# A minibinder against a bacterial DUF1795 protein

The surface covered by this binder was a face of beta sheet, bordered by an exposed strand, several loops and a helix. It belongs to a bacterial DUF1795 domain-containing protein, and the sequence used may be one domain of it. All structures here were computed rather than measured, so every effect on binding should be read as a prediction.

Target sequence: MSDFYFNDGRAVLPEGWEDKTVVALSFPAGAEQASASFTITRDVLRNKEVNLATYVDTHLQTAKSFPKFKLLRHGDVVLDDKPAEQVEFTWRTPDKVTVHQLQTILINKGVALIFTATTQEGKFEDHKKDLLLLLNSIRLRQDI

Starting binder, 94 residues: GPMTHEEKKEVLEDLMSSVRAAGGRSFTMTAEQSRNLDRLVESYGLPRRSKQLILTQAVVFALMLLRASDEEFEKQVERFVDMLDEEFAKLRRR

The two are predicted to dock like this:
Amino acid sequence: MSDFYFNDGRAVLPEGWEDKTVVALSFPAGAEQASASFTITRDVLRNKEVNLATYVDTHLQTAKSFPKFKLLRHGDVVLDDKPAEQVEFTWRTPDKVTVHQLQTILINKGVALIFTATTQEGKFEDHKKDLLLLLNSIRLRQDI
Amino acid sequence: GPMTHEEKKEVLEDLMSSVRAAGGRSFTMTAEQSRNLDRLVESYGLPRRSKQLILTQAVVFALMLLRASDEEFEKQVERFVDMLDEEFAKLRRR
């Protein structure tokens, strides 16, 4: 049994049920296009021997195949007192917009969590303070 | 297994429509959506772990389209599929 949290409440998941939630946040609210977004995706690892570095290497190799990919930075960070890796890059969307992404990745109790901050190219510095405040406010639940 | 362009479009349109329906808030993928995304990743011969990057970028792109007309949204989903085909499917045909 584990707690499952959703937008308006929580429930208890029976054994064997899996949370497939994708967190999506965007700015500005109600706009035709988001100028910044923050997403959280979850990957429940079937192979418990996968470590963070190996996970990030595969993740990054996939990212490198996206159009006009340019790696800006790859390093180690700490999120909520846990070791994480951070990758920062740009790539070109199908509608020919270049986006700037900062991804922070950690493995928590067999689940890879991917935190992605995204802006259009040239706008990252405008949103960086708010995106980093959001990222650094993350507190992982101890009971998952 | 091979997937047609139309099948890939259906998978991504369904997923990206959930992002739009959630209005830029959190949503939960169905088991079917998750399995269909697995099939899409497999159709390109990519490792299973590539799923999370593809999922992330589809969600991000859909967030750029929250208020697009249905016609524009469908057009952009097709362009996203074209992008994946160009970057990944060409490698499998060689």

At the start, binder residues 27 to 29 ran alongside target residues 20 to 22, linked by backbone hydrogen bonds. The binder's third helix lay across the sheet, and its fourth covered the target's Phe66, Pro67 and Pro94. Each design was made from the running best, initially this starting binder, and compared with it.

## The third helix and its flanking loops

Design 1 changed binder arginine 25 to methionine and arginine 48 to glutamate. With these edits, the binder was predicted to grip the target about as well as before. Loop position 25 only grazed the target's Ala24 with either side chain. Arg48 had formed a salt bridge with target Asp43 while lying near the like-charged Arg46, and Glu48 paired with that arginine instead, plausibly an even trade. Neither edit was kept.

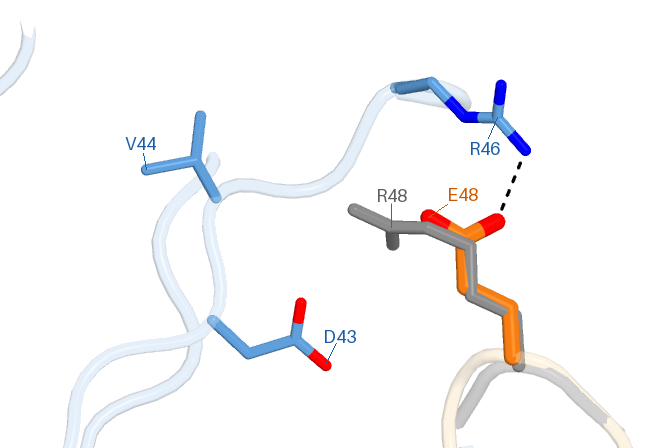
Binder arginine 48 to glutamate near target Asp43 and Arg46, with the old side chain gray, the new one orange and target residues blue. Throughout, dashed lines are the polar contacts of just the one model drawn; the description keeps to bonds found in a majority of the models.

Design 2 changed threonine 56 to glutamine and phenylalanine 61 to asparagine. After these edits, predicted affinity was far lower. Thr56 had hydrogen-bonded to target Thr41 and rested on Thr116, while Phe61 had covered the target's Thr93, Pro94 and Asp95. The variant could not be placed reliably on the target. Losing an aromatic ring against proline could be costly, but the two effects could not be separated, and both edits were dropped.

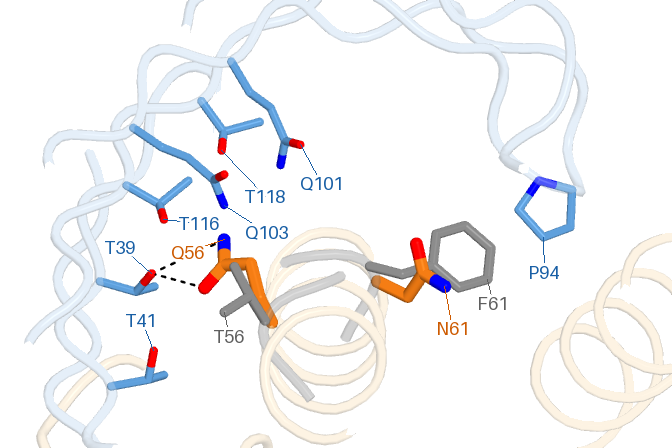
Threonine 56 to glutamine and phenylalanine 61 to asparagine, with target Thr41, Pro94 and Thr116.

Design 3 changed arginine 49 to methionine and glutamine 57 to arginine. Where these edits were made, modelled affinity fell steeply. Arg49 had leaned on target Val50, Tyr55 and Thr58. Gln57 had sat against target Phe66 and Trp91 and hydrogen-bonded to Gln101, a setting that may have lacked room for a long, charged side chain. No dependable bound arrangement emerged to check that idea, and the pair was discarded.

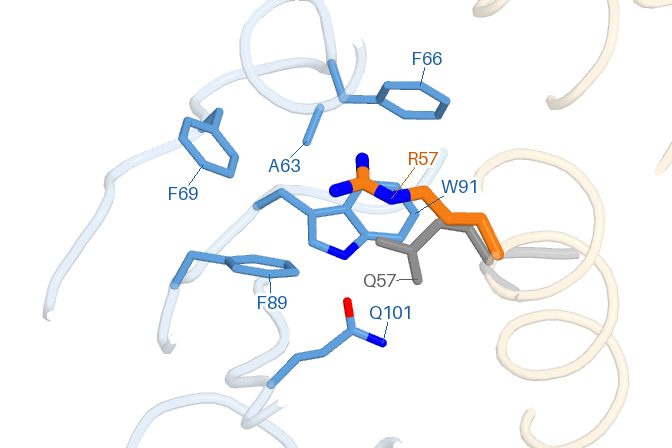
Glutamine 57 to arginine beside target Phe66, Trp91 and Gln101.

Design 4 changed threonine 30 to valine and arginine 49 to alanine. This variant's predicted binding paralleled the running best. Thr30 had only brushed target Lys20, and Val30 made no lasting contact. Ala49 still touched target Tyr55 and Thr58 but no longer reached Val50, while binder Ser34 gained a hydrogen bond to Lys20. Arginine's long reach seemed dispensable, and the running best stood.

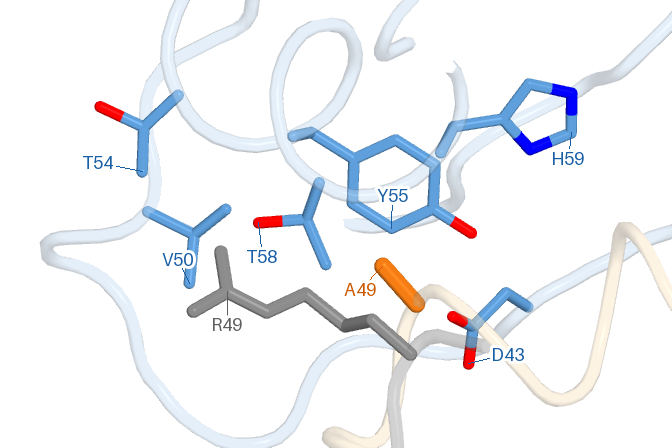
Arginine 49 to alanine near target Val50, Tyr55 and Thr58.

## The rim of the interface

Design 5 changed arginine 67 to lysine and phenylalanine 88 to tyrosine. In sum, predicted binding moved in neither direction. Lys67 stayed against the target loop at Ala31 and Glu32, exchanging a hydrogen bond to the Gly30 backbone for a backbone link to Glu32. Tyr88 remained on target Ser65 and Phe66 and bonded to the Thr62 backbone, while binder Glu87 lost touch with Pro67. These conservative edits mostly rearranged contacts and were not retained.

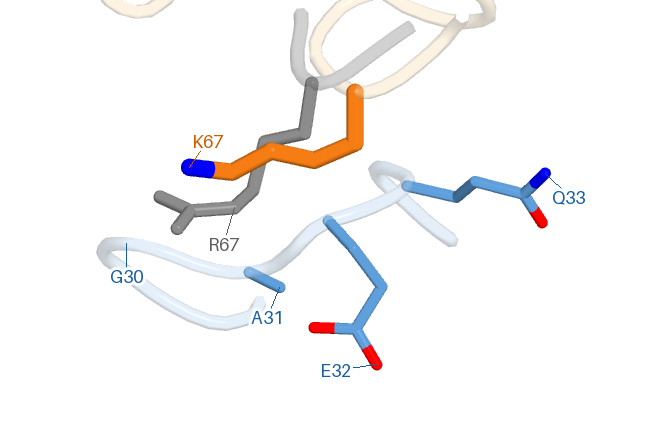
Arginine 67 to lysine beside target Gly30, Ala31 and Glu32.

Design 6 made the edit of arginine 48 to glutamate alone. Its predicted binding outlook was neutral. The salt bridge again switched from target Asp43 to Arg46, and binder Arg49 left target Val50. With opposite charges close together, this patch offered a partner for either sign. Arg48 stayed.

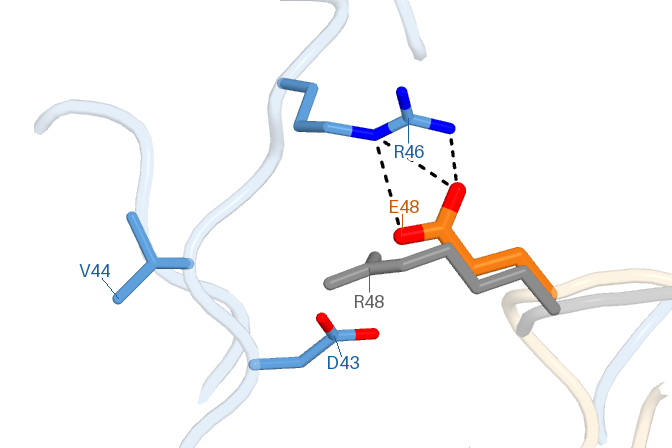
Arginine 48 to glutamate with target Asp43, Val44 and Arg46.

Design 7 combined arginine 49 to alanine with arginine 67 to lysine. With both edits, the binder was expected to hold the target about equally well. Ala49 kept target Tyr55 and Thr58, and Lys67 rested only on Glu32, without the hydrogen bond to Gly30. Neither arginine appeared essential, though the edits were not carried forward.

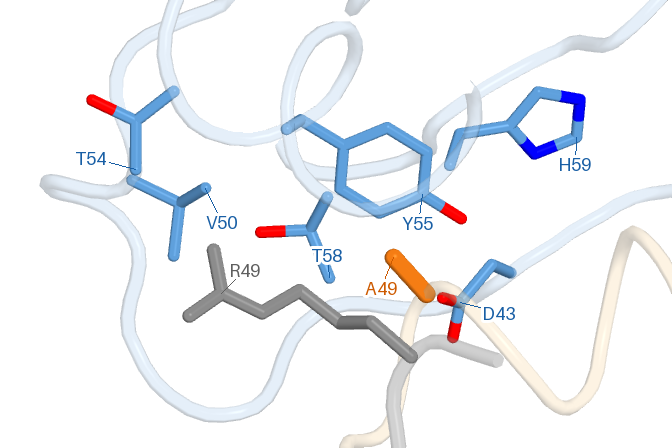
Arginine 49 to alanine alongside target Val50, Tyr55 and Thr58.

Design 8 changed arginine 48 to serine. After this edit, computed affinity was essentially the same. The short serine lost the bridge to target Asp43 and found no stable partner. That bridge was probably worth little overall, as is common where water competes for charged groups. The running best was unchanged.

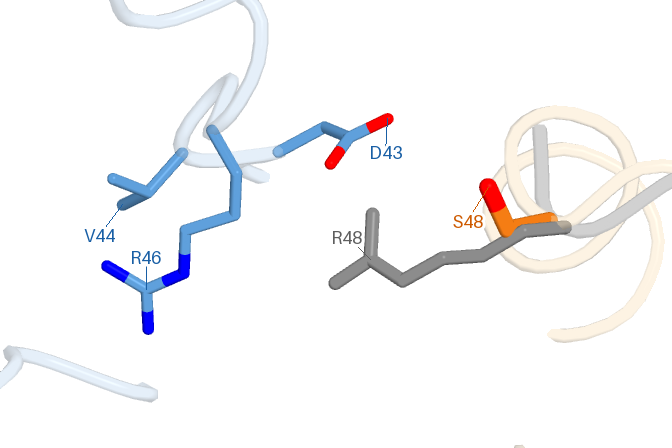
Arginine 48 to serine near target Asp43 and Arg46.

Design 9 changed leucine 66, in the loop after the third helix, to tyrosine. Where this edit was made, predicted affinity was preserved. Leucine had skimmed target Glu32, and tyrosine merely skimmed Ala31. The larger side chain found little extra surface to cover and was not kept.

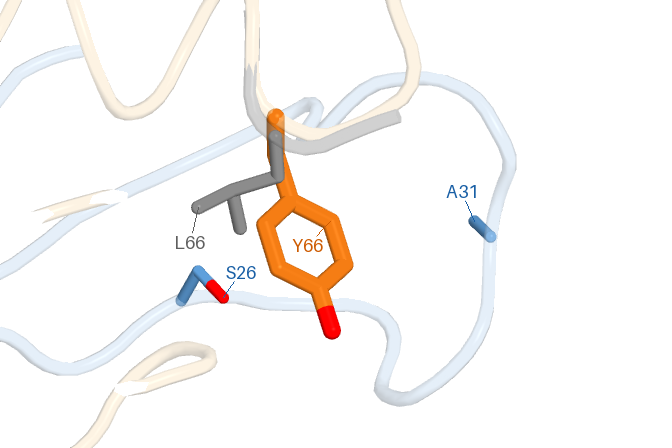
Leucine 66 to tyrosine near target Ser26 and Ala31.

## The target's helix and sheet

Design 10 changed arginine 49 to glutamine. This variant was predicted to outperform the running best. Gln49 kept the contacts with target Tyr55 and Thr58, gave up Val50 and added a hydrogen bond to the Tyr55 backbone. Binder Pro47 moved off target Thr58. Since alanine had offered no gain in its paired designs, the amide's bond seemed a likelier explanation than simply removing arginine. This became the running best.

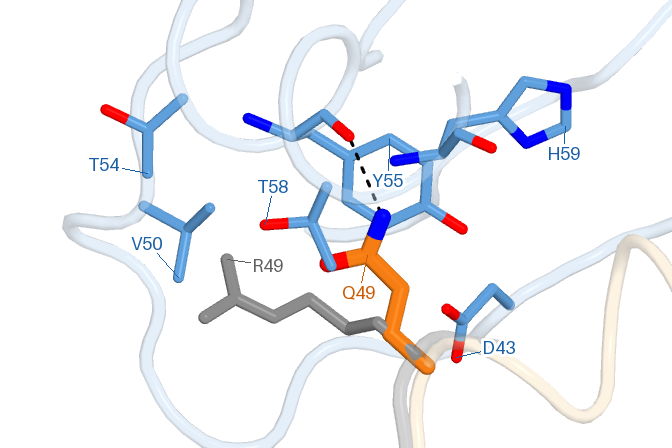
Arginine 49 to glutamine beside target Tyr55, Thr58 and His59.

Design 11 changed threonine 56 to isoleucine. The direction of predicted binding was upward. Isoleucine gave up the hydrogen bond to target Thr41 but nestled against Thr41, Ile114 and Thr116. Threonines carry methyl groups as well as hydroxyls, so this patch could plausibly reward nonpolar packing over a hydrogen bond. Elsewhere, binder Thr28 settled onto target Thr21 and binder Leu55 left Thr41. Ile56 joined Gln49 in the running best.

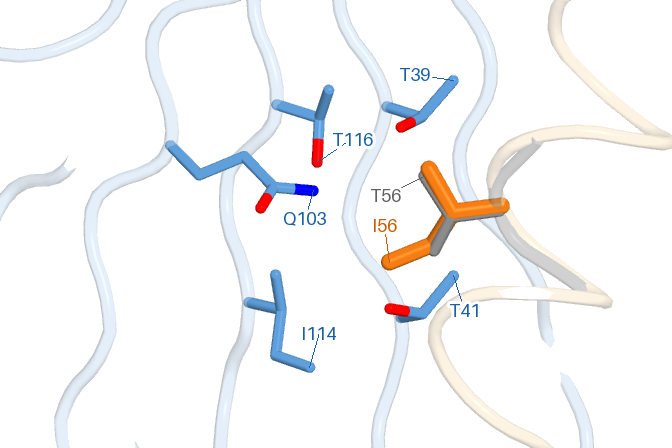
Threonine 56 to isoleucine among target Thr41, Ile114 and Thr116.

Design 12 changed serine 34 to aspartate, in the second helix, and glutamate 87 to histidine, in the fourth. The predicted binding outlook was positive. Asp34 kept serine's contact with target Lys20 and added a salt bridge. His87 stayed on target Pro67 and hydrogen-bonded to the backbone of Ser65, against which glutamate had only rested. Meanwhile, binder Leu63 and Arg67 lost backbone bonds to target Ala34 and Glu32, and binder Leu84 left Phe66. Either edit could have supplied the gain, and both were carried forward.

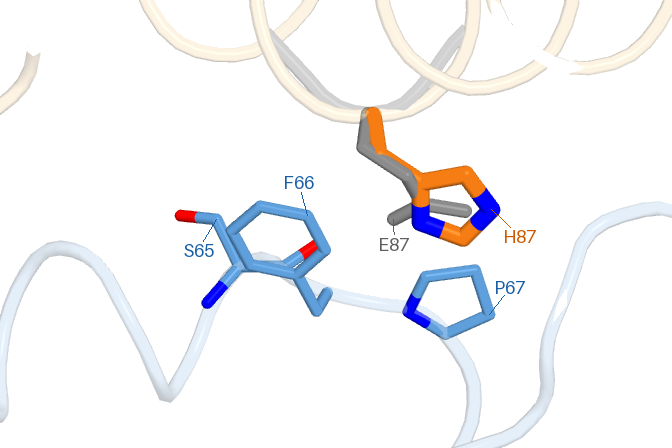
Glutamate 87 to histidine beside target Ser65, Phe66 and Pro67.

## Where the third helix crosses the sheet

Design 13 changed valine 60 to alanine. With this edit, the binder's modelled grip was about the same. Valine had rested on target Thr118, whereas alanine hardly reached Thr118 or Gln101. That packing apparently contributed little, and Val60 remained.

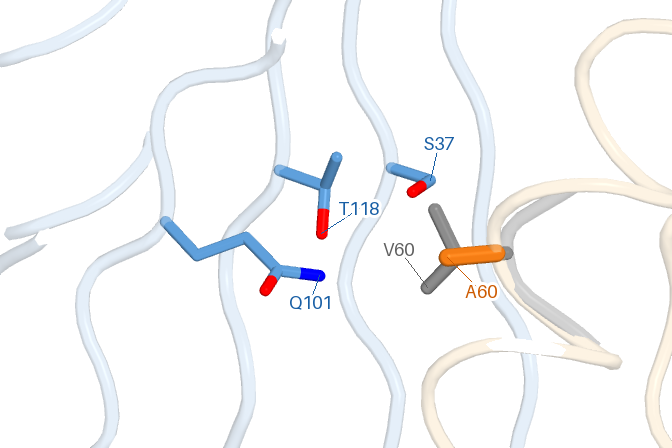
Valine 60 to alanine near target Gln101 and Thr118.

Design 14 changed isoleucine 56 to glutamine and leucine 63 to lysine. After these edits, predicted affinity was lower. Gln56 hydrogen-bonded to target Thr39, Thr41, Thr116 and the Ile114 backbone, but of isoleucine's packing it kept only Thr41. Lys63 bonded to target Ser26 and Ser37 and lay on Thr39, where leucine had made only glancing contact. Binder Pro47, Gln52 and Leu84 gained packing, but Gln49 lost its backbone bond. The new hydrogen bonds may not have repaid the cost of stripping water from polar groups. Both edits were set aside.

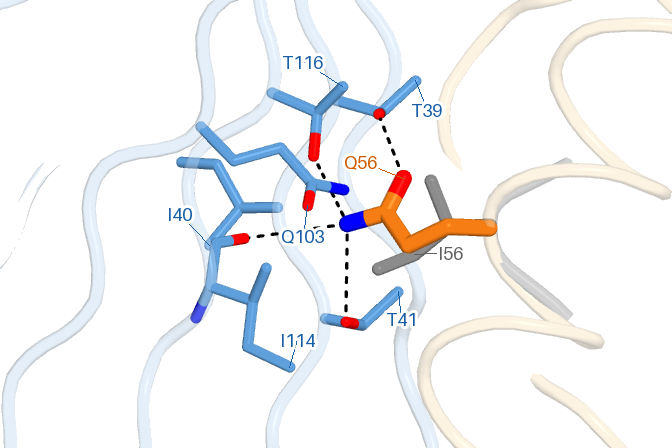
Isoleucine 56 to glutamine among target Thr39, Thr41, Ile114 and Thr116.

Design 15 changed glycine 24 to valine and leucine 63 to tyrosine. Where these edits were made, computed affinity slipped. Binder Val24, like glycine, only grazed target residues 24 to 26. Tyr63 lay against target Ala24 and Ser26 and bonded to the Ala24 backbone, and binder Gln57 gained a bond to Trp91. However, binder Ser26 lost its hydrogen bonds to target Ala24, and binder Thr28 lost its packing on Thr21. Either the bulky ring or a less flexible loop may have disturbed the strand pairing. Neither edit was kept.

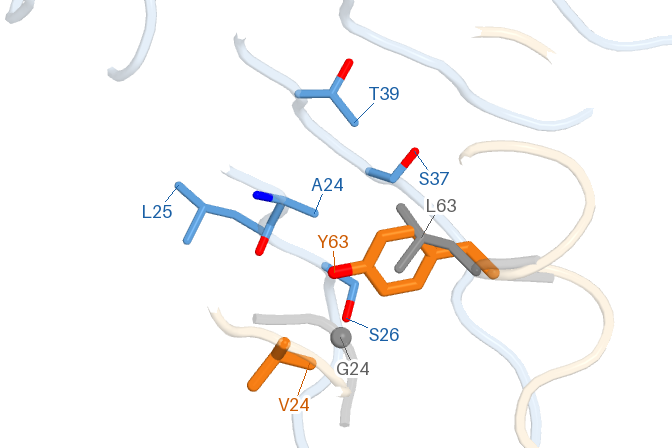
Leucine 63 to tyrosine and glycine 24 to valine near target Ala24, Leu25 and Ser26.

Design 16 changed valine 60 to arginine. This variant was predicted to underperform the running best. Arg60 reached target Val99 as well as Thr118 but formed no salt bridge. Binder Met64 shifted from target Thr93 and Val97 to Gln33, binder Ser26 lost its backbone pairing with Ala24, and binder Arg67 gained a bond to Gly30. Given that alanine had been tolerated, excess bulk or an unpaired charge was the likely problem. Val60 stayed.

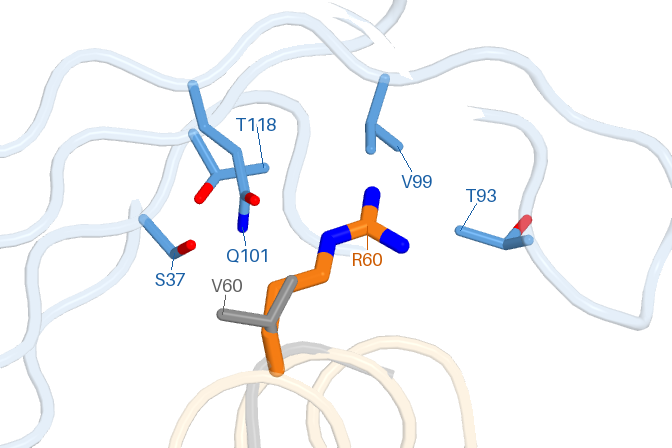
Valine 60 to arginine near target Thr93, Val99 and Thr118.

## The two ends of the third helix

Design 17 changed arginine 48 to aspartate. Overall, predicted binding showed no clear shift. Like glutamate, Asp48 traded the bridge with target Asp43 for one with Arg46, and binder Ser26 lost its backbone pairing with target Ala24. Charge here again seemed to matter little, and the edit was not adopted.

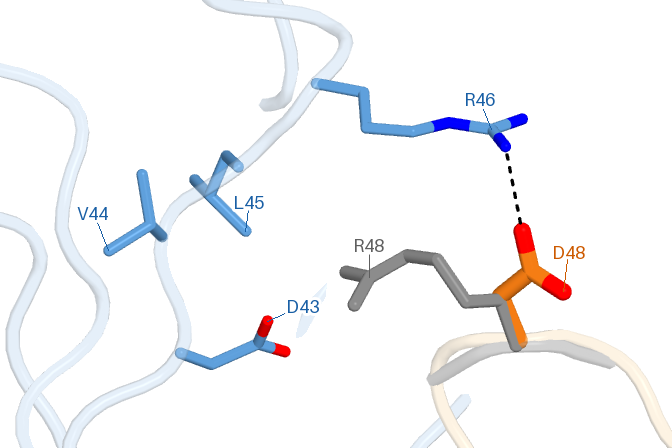
Arginine 48 to aspartate with target Asp43 and Arg46.

Design 18 changed arginine 67 to tyrosine. The outlook for binding was computed to be neutral. Arginine had rested on target Ala31 and bonded to its backbone, whereas tyrosine only brushed Gly30 and Ala31. These loop contacts appeared expendable, and the running best stood.

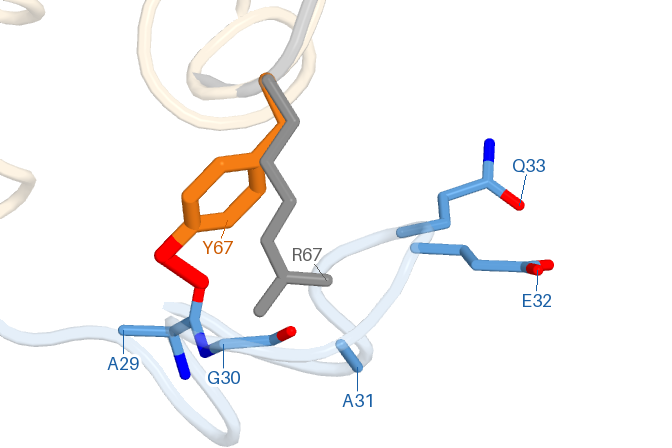
Arginine 67 to tyrosine beside target Gly30, Ala31 and Glu32.

## What this surface asks of a binder

The best overall was design 12, carrying Asp34, Gln49, Ile56 and His87. It had a confidently modelled interface and was predicted to bind far better than the starting binder.

Final binder: GPMTHEEKKEVLEDLMSSVRAAGGRSFTMTAEQDRNLDRLVESYGLPRQSKQLILIQAVVFALMLLRASDEEFEKQVERFVDMLDEHFAKLRRR

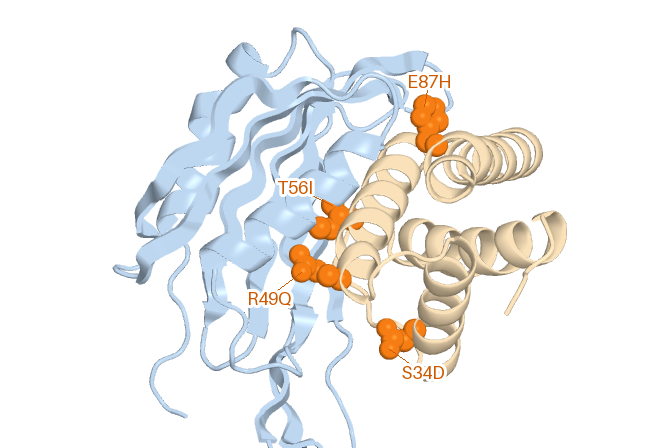
The whole final complex, with the target pale blue, the binder pale orange and side chains that differ from the start as orange spheres.

The predictions favored a branched nonpolar side chain at binder position 56, against target Thr41, Ile114 and Thr116, and a neutral amide at 49 that reached the target's Tyr55 backbone. They favored Asp34 and His87 as a pair, facing target Lys20 and Ser65 respectively.

The modelled interface also rested on binder residues 26 to 29 pairing with the target's exposed strand, and on Leu53, Met83 and Phe88 surrounding target Phe66, although these were never edited alone. Binder Gln57, beside target Trp91, and Phe61, over Pro94, looked worth preserving. Each was replaced in a design whose predicted binding fell sharply, though always alongside another edit.

The predictions favored keeping position 60 small, with valine or alanine rather than arginine. They also cautioned against glutamine at 56 and lysine or tyrosine at 63, all tested only in pairs. Binder positions 48, 66 and 67 tolerated varied chemistry without gain. Above all, extra hydrogen bonds to the sheet did not guarantee better predicted binding, particularly when they came at the expense of nonpolar packing or the backbone pairing at its edge.